A phenylalanine on a short strand of the target, an IraD/Gp25-like domain-containing protein from Comamonadaceae, is the most distinctive residue of this site. The binder is an antibody Fv, with each chain numbered sequentially rather than by an antibody scheme. All structures and binding effects here are predicted by computation, not measured in a laboratory.

Target sequence: MMNVKTGRRLDYSAHISQSITDILTTPIGSRLMRRGYGSFIPQLIDQPMTDANILRLQAATAQAIMKHEPRTRLTRAALAFDASGRAVMQIERKDRGQASTRRQNISIQPGAGT

Starting design: VH: QVQLQQSDAELVKPGASVKISCKASGYTFTKYYMHWAKQKPEQGLEWIGYIDPKNGYAKYNEKFKGKATLTADKSSSTAYMQLNSLTSEDSAVYFCKRLDLGHWGQGTTLTVSS VL: DIQMTQSPASLSVSVGETVTITCRASENVFDFLAWYQQKQGKSPQLLVYAADELFDGVPSRFSGSGSGTQYSLKINSLQSEDFGSYYCQHYRNFRYTFGGGTRLEIK

Predicted structure:
């Protein structure tokens, strides 16, 4: 069944992915028109990577998505470095109106070494 | 161009301590975690821990807590691993590696012999 | 800790054969899984990361697959330079565990 709905789901999922990336990489308080928007991830990723901080990063991810992206629900999260040595949050999410979960990788560390 | 040059092989007595060095070149030392691994001749690899050279935070595999101490010297771009209270079970090749998975030191052979 | 069970422990094969090595994780590792080749007397060399991403410069006869807790490394048309040891490793949540290794011998 390929139709306008399928195409809309692809656009829908891509838009959710873009929104999640923006939410997780935006420091809370950094948007003048939306000071509550974003997450604590930019603050947390600069701290030592203790087991406690890894849990805080995962919790901050869940909390920020729950607060700012109602079209999806987080089901799983894991953190690692990618091949270039940057921190990546991998999530699994269930988008409203889709039958299966979707995986997304989000680079949560700034590019040119802040 | 990235190079990780480890110190020479060591022959030591049981009960002693040893400090193995890993000098980094060809990249910004503080931007990447430095990992250490152990390999016995007829056995596989074991992860020991890593150090964040930027802030000195080290995280250890539980098996190596109390055995290994990781440090880093930013001024010389050198990571160190000290092994304490050596026994014959510590005889192995020890590697440093950069977190990005692709860059390993050449290995340092430690022989603990009475 | 996440345990990594690698099989087989050793394997004797002829040049030109296709080889599959498997790695099972005790928990989901989110495709944060790497494969290494180690020649005797040398450091390990990265072959595959992220379960199925081929590292730069690695021949295309190597491929990784799998998800969740089950992963495989496949070597098509084995060549004489492919003998050595192979290790899987997870790197989920800044924790690291290697598999027990597979010794690949050329018959």
């Amino acid at each position: 069944m390929m139709n306008v709905k399928t195409g809309r789901r692809l656009d829908y999922s891509a838009h959710i992915s873009q929104s999640i990336t923006d939410i997780l990489t935006t420091p809370i308080g950094s948007r003048l028109m939306r000071r509550g928007y974003g997450s604590f991830i930019p603050q947390l990723i600069d701290q030592p990577m203790t087991d406690a901080n890894i849990l805080r990063l995962q919790a901050a991810t869940a909390q920020a998505i729950m607060k700012h992206e109602p079209r999806t629900r987080l089901t799983r999260a894991a953190l690692a470095f990618d091949a270039s040595g940057r921190a990546v949050m991998q999530i699994e999410r269930k988008d409203r109106g889709q039958a299966s979960t979707r995986r997304q990788n989000i680079s949560i560390q700034p590019g040119a070494g802040t | 161009q990235v190079q990780l040059q480890q110190s020479d092989a060591e022959l030591v007595k049981p009960g002693a301590s040893v400090k193995i060095s890993c000098k980094a070149s060809g990249y910004t030392f503080t931007k990447y975690y430095m990992h250490w691994a152990k390999q016995k001749p007829e056995q596989g690899l074991e992860w020991i821990g890593y150090i964040d050279p930027k802030n000195g935070y080290a995280k250890y595999n539980e098996k190596f807590k109390g055995k290994a101490t990781l440090t880093a010297d930013k001024s010389s771009s050198t990571a160190y691993m000290q092994l304490n209270s050596l026994t014959s079970e510590d005889s192995a090749v020890y590697f440093c590696k950069r977190l990005d998975l692709g860059h390993w030191g050449q290995g340092t052979t430690l022989t603990v012999s009475s | 800790d996440i345990q990594m069970t690698q099989s087989p422990a050793s394997l004797s094969v002829s040049v030109g054969e296709t080889v599959t090595i498997t790695c099972r994780a005790s928990e989901n590792v989110f495709d944060f899984l790497a494969w290494y080749q180690q020649k005797q007397g040398k450091s390990p060399q990265l072959l595959v990361y992220a379960a199925d991403e081929l590292f730069d410069g690695v021949p295309s006869r190597f491929s990784g697959s799998g998800s969740g807790t089950q992963y495989s490394l496949k070597i098509n048309s084995l060549q004489s330079e492919d003998f050595g040891s192979y290790y899987c490793q997870h790197y989920r949540n800044f924790r690291y565990t290697f598999g027990g290794g597979t010794r690949l011998e050329i018959k």

That phenylalanine is target F81, touched at the outset by heavy-chain Y33 and L99 and light-chain F94. The heavy chain also covers the target loop at P48 to T50, while the light chain lies across the target from R76 to A80 and reaches Q90 and R103. Each round edits the template, meaning the best design so far, and is compared with it.

Is predicted binding tighter or looser after light-chain F32W? Looser. In CDR-L1, the phenylalanine rests on target A78, L79, A80 and Q90. Tryptophan keeps A80 and Q90 and reaches V88, but leaves A78 and L79. The larger ring probably fits this stretch of strand less well, and the template keeps its phenylalanine.

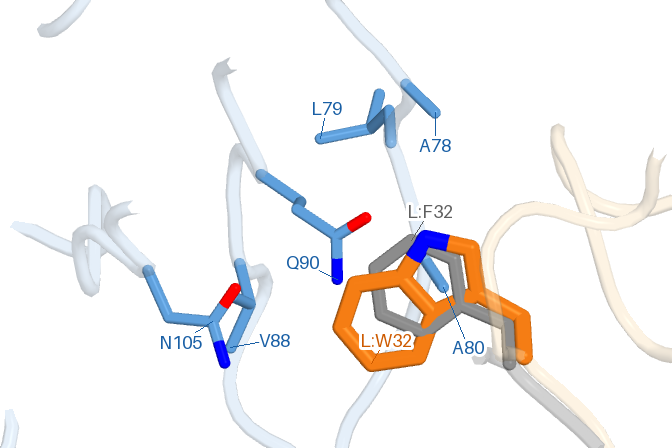
Light-chain F32W near target A78, L79, A80, V88 and Q90, with the old side chain gray, the new one orange and target residues blue. Each close-up shows one of several predicted models, with close polar atoms joined by dashes; the text counts only contacts that most of the models share.

Is the light-chain Y91V variant expected to bind less or more avidly than the template? Far less avidly. The CDR-L3 tyrosine packs against target A80, and with valine the complex cannot be modelled with confidence. A short, branched side chain may fail to reach the strand or to support the neighboring binder loops.

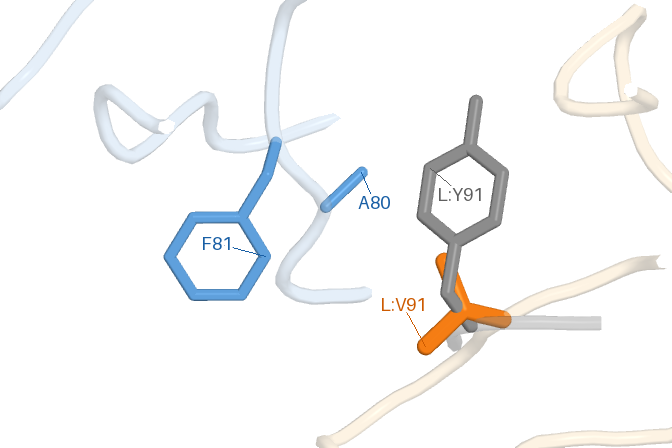
Light-chain Y91V beside target A80 and F81.

Does heavy-chain Y32N+Y57M+L99P make the modelled binder stick better? No, it makes binding much worse. In the template, Y32 in CDR-H1 touches target G85, Y57 in CDR-H2 covers target P48, M49 and T50, and L99 in CDR-H3 meets target F81. The variant has no reliable docked position. Losing rings or constraining CDR-H3 with proline could each hurt, but the edits cannot be separated.

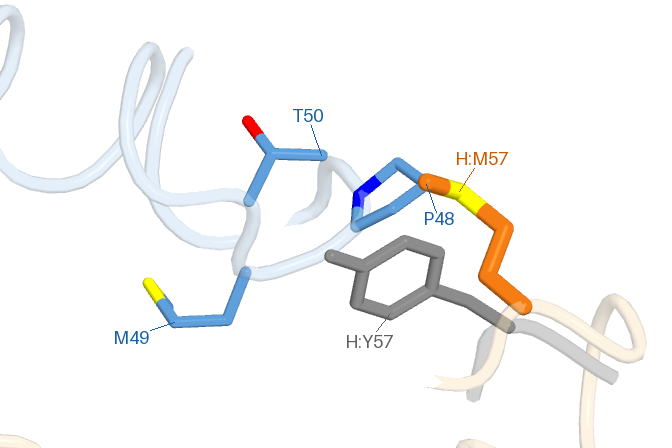
Heavy-chain Y57M, overlaid on the template's pose, near target P48, M49 and T50.

Does heavy-chain K59P improve complementarity at the interface? No, predicted binding worsens sharply. This CDR-H2 lysine forms a salt bridge with target D51, and the proline variant finds no convincing placement. Proline removes both the charge and a backbone hydrogen-bond donor, so a distorted binder may matter as much as the missing bridge.

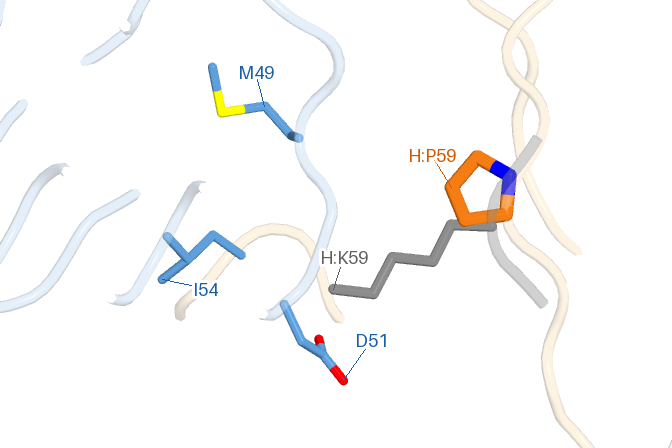
Heavy-chain K59P near target M49, D51 and I54.

Tighter or looser after heavy-chain Y33M+L99Y with light-chain F30Y? Looser, by prediction. Methionine at CDR-H1 position 33 keeps target F81 but loses target M49. Heavy-chain Y99 retains F81 and adds packing and a hydrogen bond at the backbone of target G85. In CDR-L1, Y30 gains a hydrogen bond to target R76 while packing less on target A77 and Q90. The new bonds apparently do not repay the lost packing, though no single edit can be blamed.

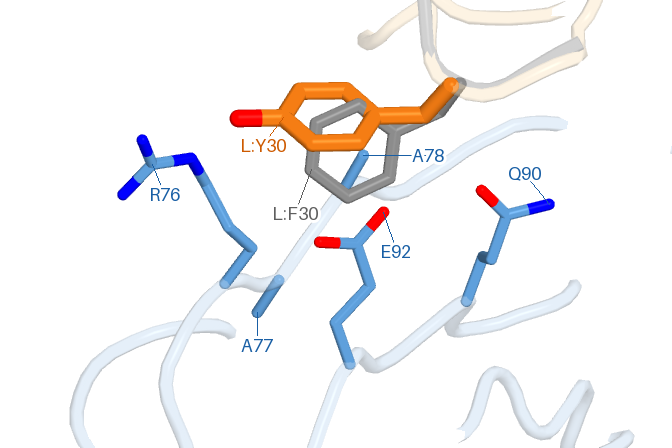
Light-chain F30Y among target R76, A77, A78, Q90 and E92.

Should light-chain F30Y+N93G bind less or more avidly than the template? Far less avidly, the prediction says, and no dependable arrangement emerges. In the template, light-chain N93 in CDR-L3 touches target I54 and hydrogen-bonds to target Q58 and the L79 backbone. Glycine removes that side chain and loosens the loop. Since F30Y still docked in the previous round, N93G is the likelier cause, though it is not tested alone.

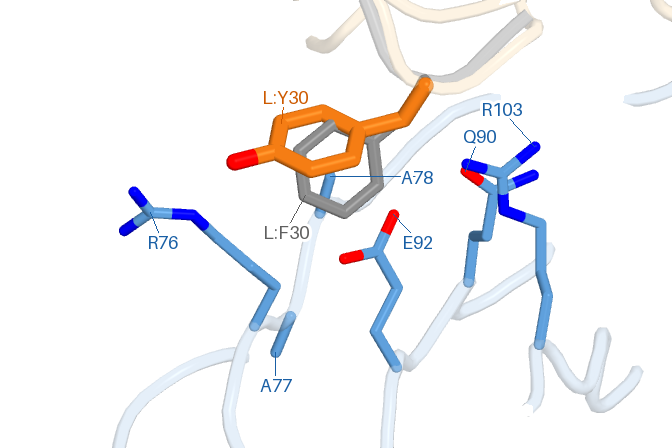
Light-chain F30Y near target R76, A78, Q90, E92 and R103.

Would light-chain F32W+F94K help the binder stick? No, computed binding is much worse, and where the binder sits becomes uncertain. Light-chain F94 in CDR-L3 lies against a nonpolar patch made of target M49, I54, L79, A80 and F81. F32W alone does less damage, which suggests that lysine adds a penalty, perhaps by putting a charge in that greasy patch.

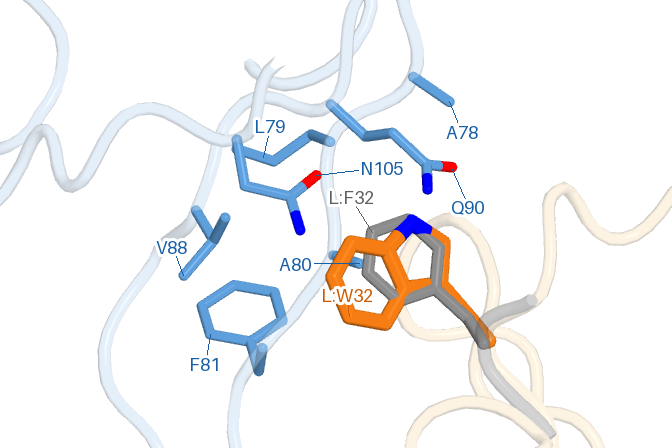
Light-chain F32W near target A78 to F81, V88, Q90 and N105.

Is the interface more complementary with heavy-chain Y57H and light-chain F30D+F94S? No, expected binding falls steeply, with no trustworthy model of the complex. The original rings cover the target's M49 loop, its R76 to A78 stretch and its F81 patch, respectively. Each replacement is smaller and more polar, so the combined loss of nonpolar surface is a plausible cause.

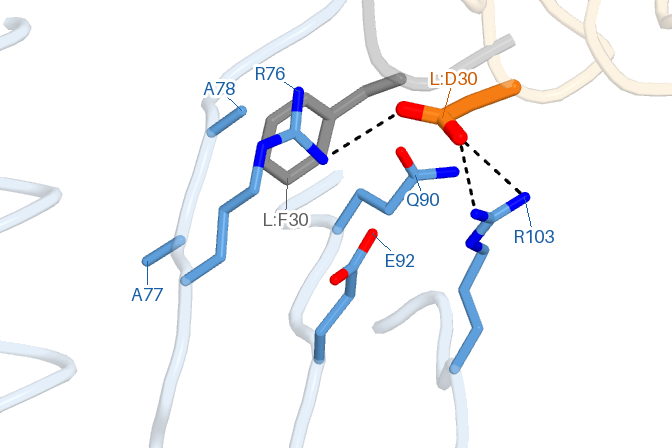
Light-chain F30D near target R76, A78, Q90, E92 and R103.

Tighter or looser binding after heavy-chain G102Y? Tighter, as modelled. The CDR-H3 glycine has no lasting contact, whereas tyrosine packs on target A83. Neighboring heavy-chain L101 now also packs on A83 and forms a backbone-to-backbone hydrogen bond with it, and light-chain Y91 reaches target F81. Heavy-chain Y33 lets go of F81, and light-chain F30 and F32 lose target A77 and A78, respectively. Replacing a flexible glycine seems to settle CDR-H3 against the target loop. This variant becomes the template.

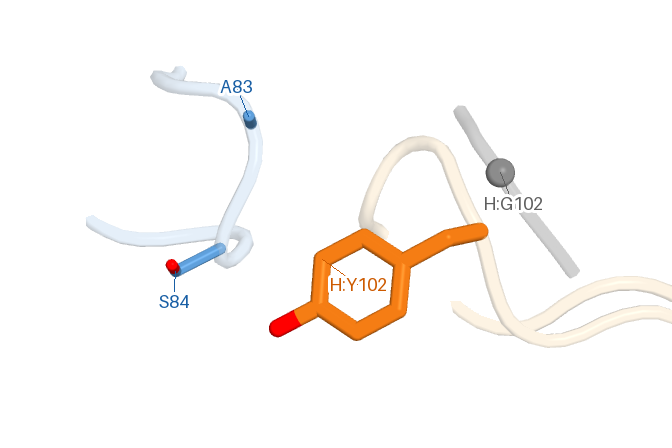
Heavy-chain G102Y beside target A83 and S84.

Is the light-chain F30L variant predicted to bind less or more avidly than this template? Less avidly. Leucine, like phenylalanine, packs on target R76 and keeps a backbone hydrogen bond to target Q90, so the contacts do not explain the drop. A flat ring may simply suit the arginine better.

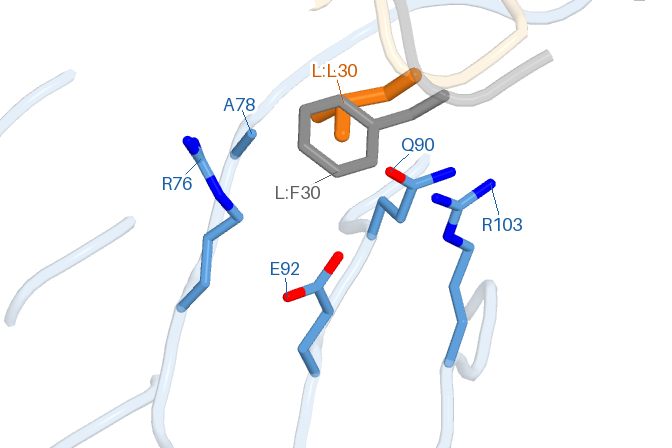
Light-chain F30L near target R76, A78, Q90, E92 and R103.

Does heavy-chain L99M+L101E with light-chain Y49L make the binder stick better? No, it weakens predicted binding. Heavy-chain M99 loses target F81, and heavy-chain E101 loses both packing and the backbone bond at target A83. Light-chain L49, in the framework, still touches A83. The contacts given up with G102Y return, while light-chain Y91 leaves F81. Together the edits appear to undo the CDR-H3 grip.

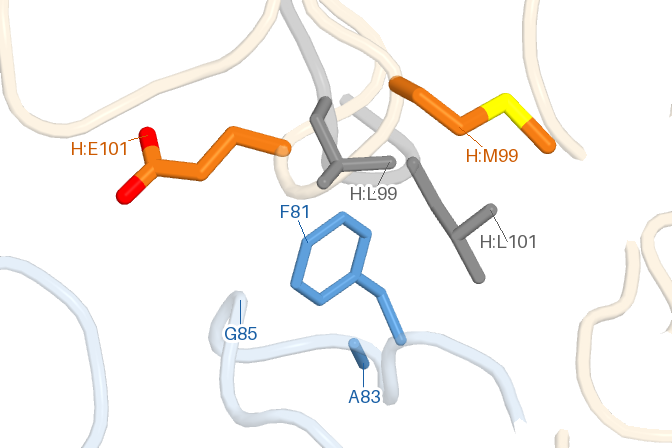
Heavy-chain L99M+L101E near target F81, A83 and G85.

Does heavy-chain Y50V+Y57V improve the fit to the target? No, modelled binding worsens greatly, and the binder has no clear docking position. In CDR-H2, Y50 hydrogen-bonds to the backbone of target M49, and Y57 packs on target M49 and T50. Valine has no hydroxyl and much less reach, which probably leaves this target loop poorly held.

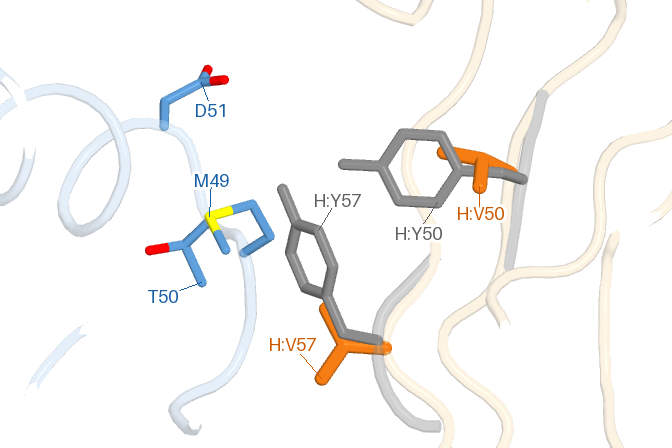
Heavy-chain Y50V+Y57V, overlaid on the template's pose, near target M49, T50 and D51.

Tighter or looser after heavy-chain Y50D+Y57F with light-chain R92E? Much looser in the prediction, with no credible placement. Light-chain R92 in CDR-L3 sits near the like charge of target R76, so glutamate looks reasonable there. However, heavy-chain D50 replaces the hydroxyl that bonds to target M49 with an acid, in a region that already holds target D51, and heavy-chain F57 drops another hydroxyl. These changes could mask any benefit.

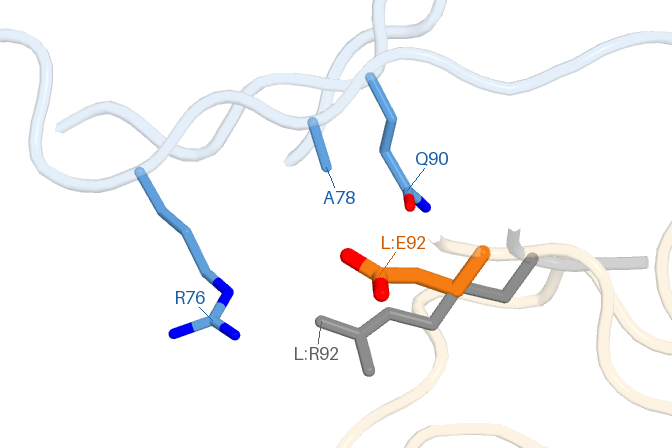
Light-chain R92E near target R76, A78 and Q90.

Does the heavy-chain Y57N+Y102R variant bind less or more avidly than the template? Far less avidly, by computation. Asparagine gives up target M49 and T50 and only grazes target P48, while arginine just brushes target A83. The salt bridge from heavy-chain K59 to target D51 also disappears. Both target loops lose an aromatic partner, and either loss may contribute.

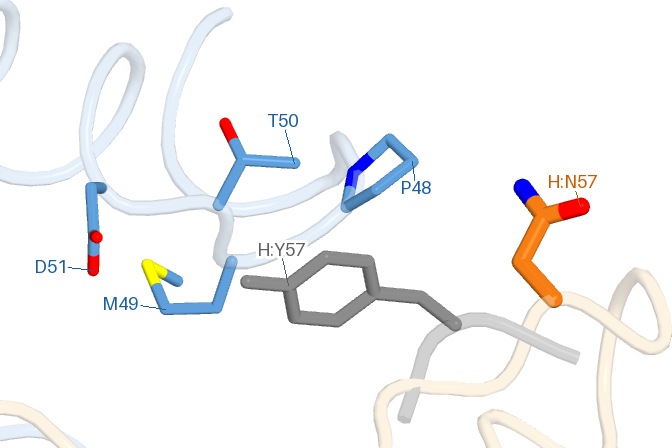
Heavy-chain Y57N near target P48, M49, T50 and D51.

Will heavy-chain K54A+Y102G with light-chain F30E make the binder stick better? No, predicted binding is far worse, and the complex is too uncertain to read. The edits remove a CDR-H2 lysine that hydrogen-bonds to the backbone of target D46, reverse the helpful G102Y, and take the ring off target R76. An acid near that arginine evidently does not rescue the set.

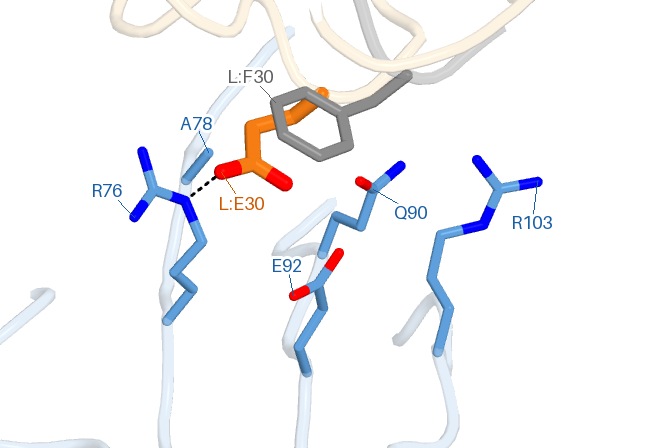
Light-chain F30E near target R76, A78, Q90, E92 and R103.

Does heavy-chain L99R with light-chain E53K+R92N improve complementarity? Yes, predicted binding improves. Heavy-chain R99 keeps target F81 and adds packing on target G85 and a hydrogen bond to its backbone. Light-chain N92 removes the like charge near target R76 and lightly touches target A78 and L79. Light-chain position 53, in CDR-L2, makes no persistent contact before or after. Heavy-chain Y33 regains F81, and light-chain F32 picks up A78 and L79. Charge relief and the new bond may both help, although Y99 made a similar bond in a weaker variant. All these edits enter the template.

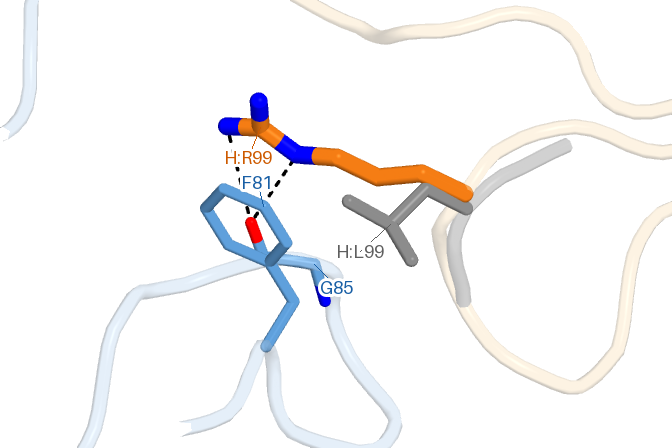
Heavy-chain L99R beside target F81 and G85.

Tighter or looser binding after heavy-chain Y33W with light-chain F94P? Tighter, according to the prediction. Tryptophan keeps target M49 and F81, whereas proline retains only F81 from the phenylalanine's broad patch. Heavy-chain N55 gains target P48, heavy-chain Y102 moves from target A83 to S84, and light-chain F32 reaches target N105. Light-chain F30 loses target A78 and its backbone bond to Q90. The contacts alone do not explain the gain, though a broader ring and a stiffer, still nonpolar CDR-L3 might. Both edits are kept.

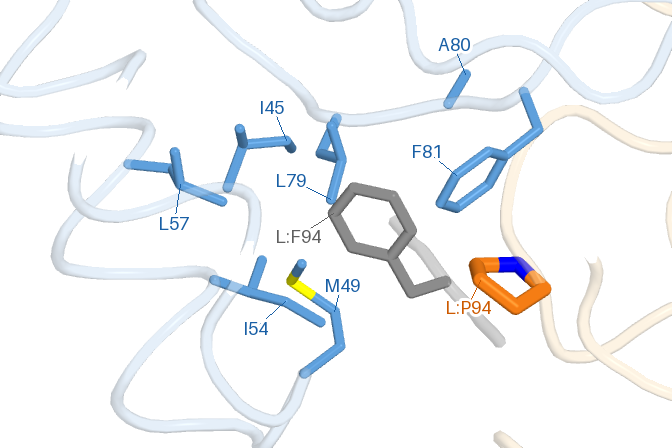
Light-chain F94P near target M49, I54, L57, L79, A80 and F81.

This variant is the best overall, with a confidently modelled interface and predicted binding far better than at the start. It carries heavy-chain Y33W+L99R+G102Y and light-chain E53K+R92N+F94P.

Final design: VH: QVQLQQSDAELVKPGASVKISCKASGYTFTKYWMHWAKQKPEQGLEWIGYIDPKNGYAKYNEKFKGKATLTADKSSSTAYMQLNSLTSEDSAVYFCKRRDLYHWGQGTTLTVSS VL: DIQMTQSPASLSVSVGETVTITCRASENVFDFLAWYQQKQGKSPQLLVYAADKLFDGVPSRFSGSGSGTQYSLKINSLQSEDFGSYYCQHYNNPRYTFGGGTRLEIK

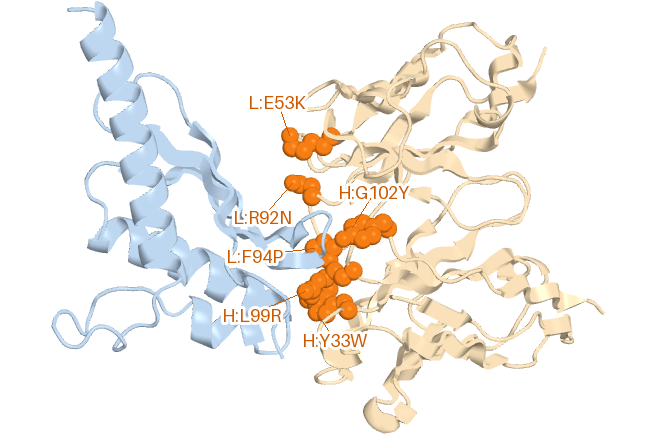
The whole final complex, with the target pale blue, the binder pale orange and side chains that differ from the start as orange spheres.

The predictions favor surrounding target F81 with nonpolar surface, here from heavy-chain W33, the stem of heavy-chain R99 and light-chain P94. At the target's A83 to G85 stretch, they favor tyrosine over glycine at heavy-chain 102, with heavy-chain R99 and L101 bonding to the target backbone. Heavy-chain Y57 covers target P48 to T50, flanked by heavy-chain K54 and K59, which pair with target D46 and D51. In the light chain, the preferred choices are phenylalanine at 30 and 32 over the target strands, tyrosine at 91 and a neutral polar residue at 92, while light-chain D31 pairs with target R103.

The edits most clearly disfavored are light-chain Y91V and heavy-chain K59P, followed by light-chain F32W and F30L. On evidence from combined edits only, the predictions also advise against replacing heavy-chain Y50 or Y57, putting glycine at light-chain 93, or placing a charged or polar side chain at light-chain 94.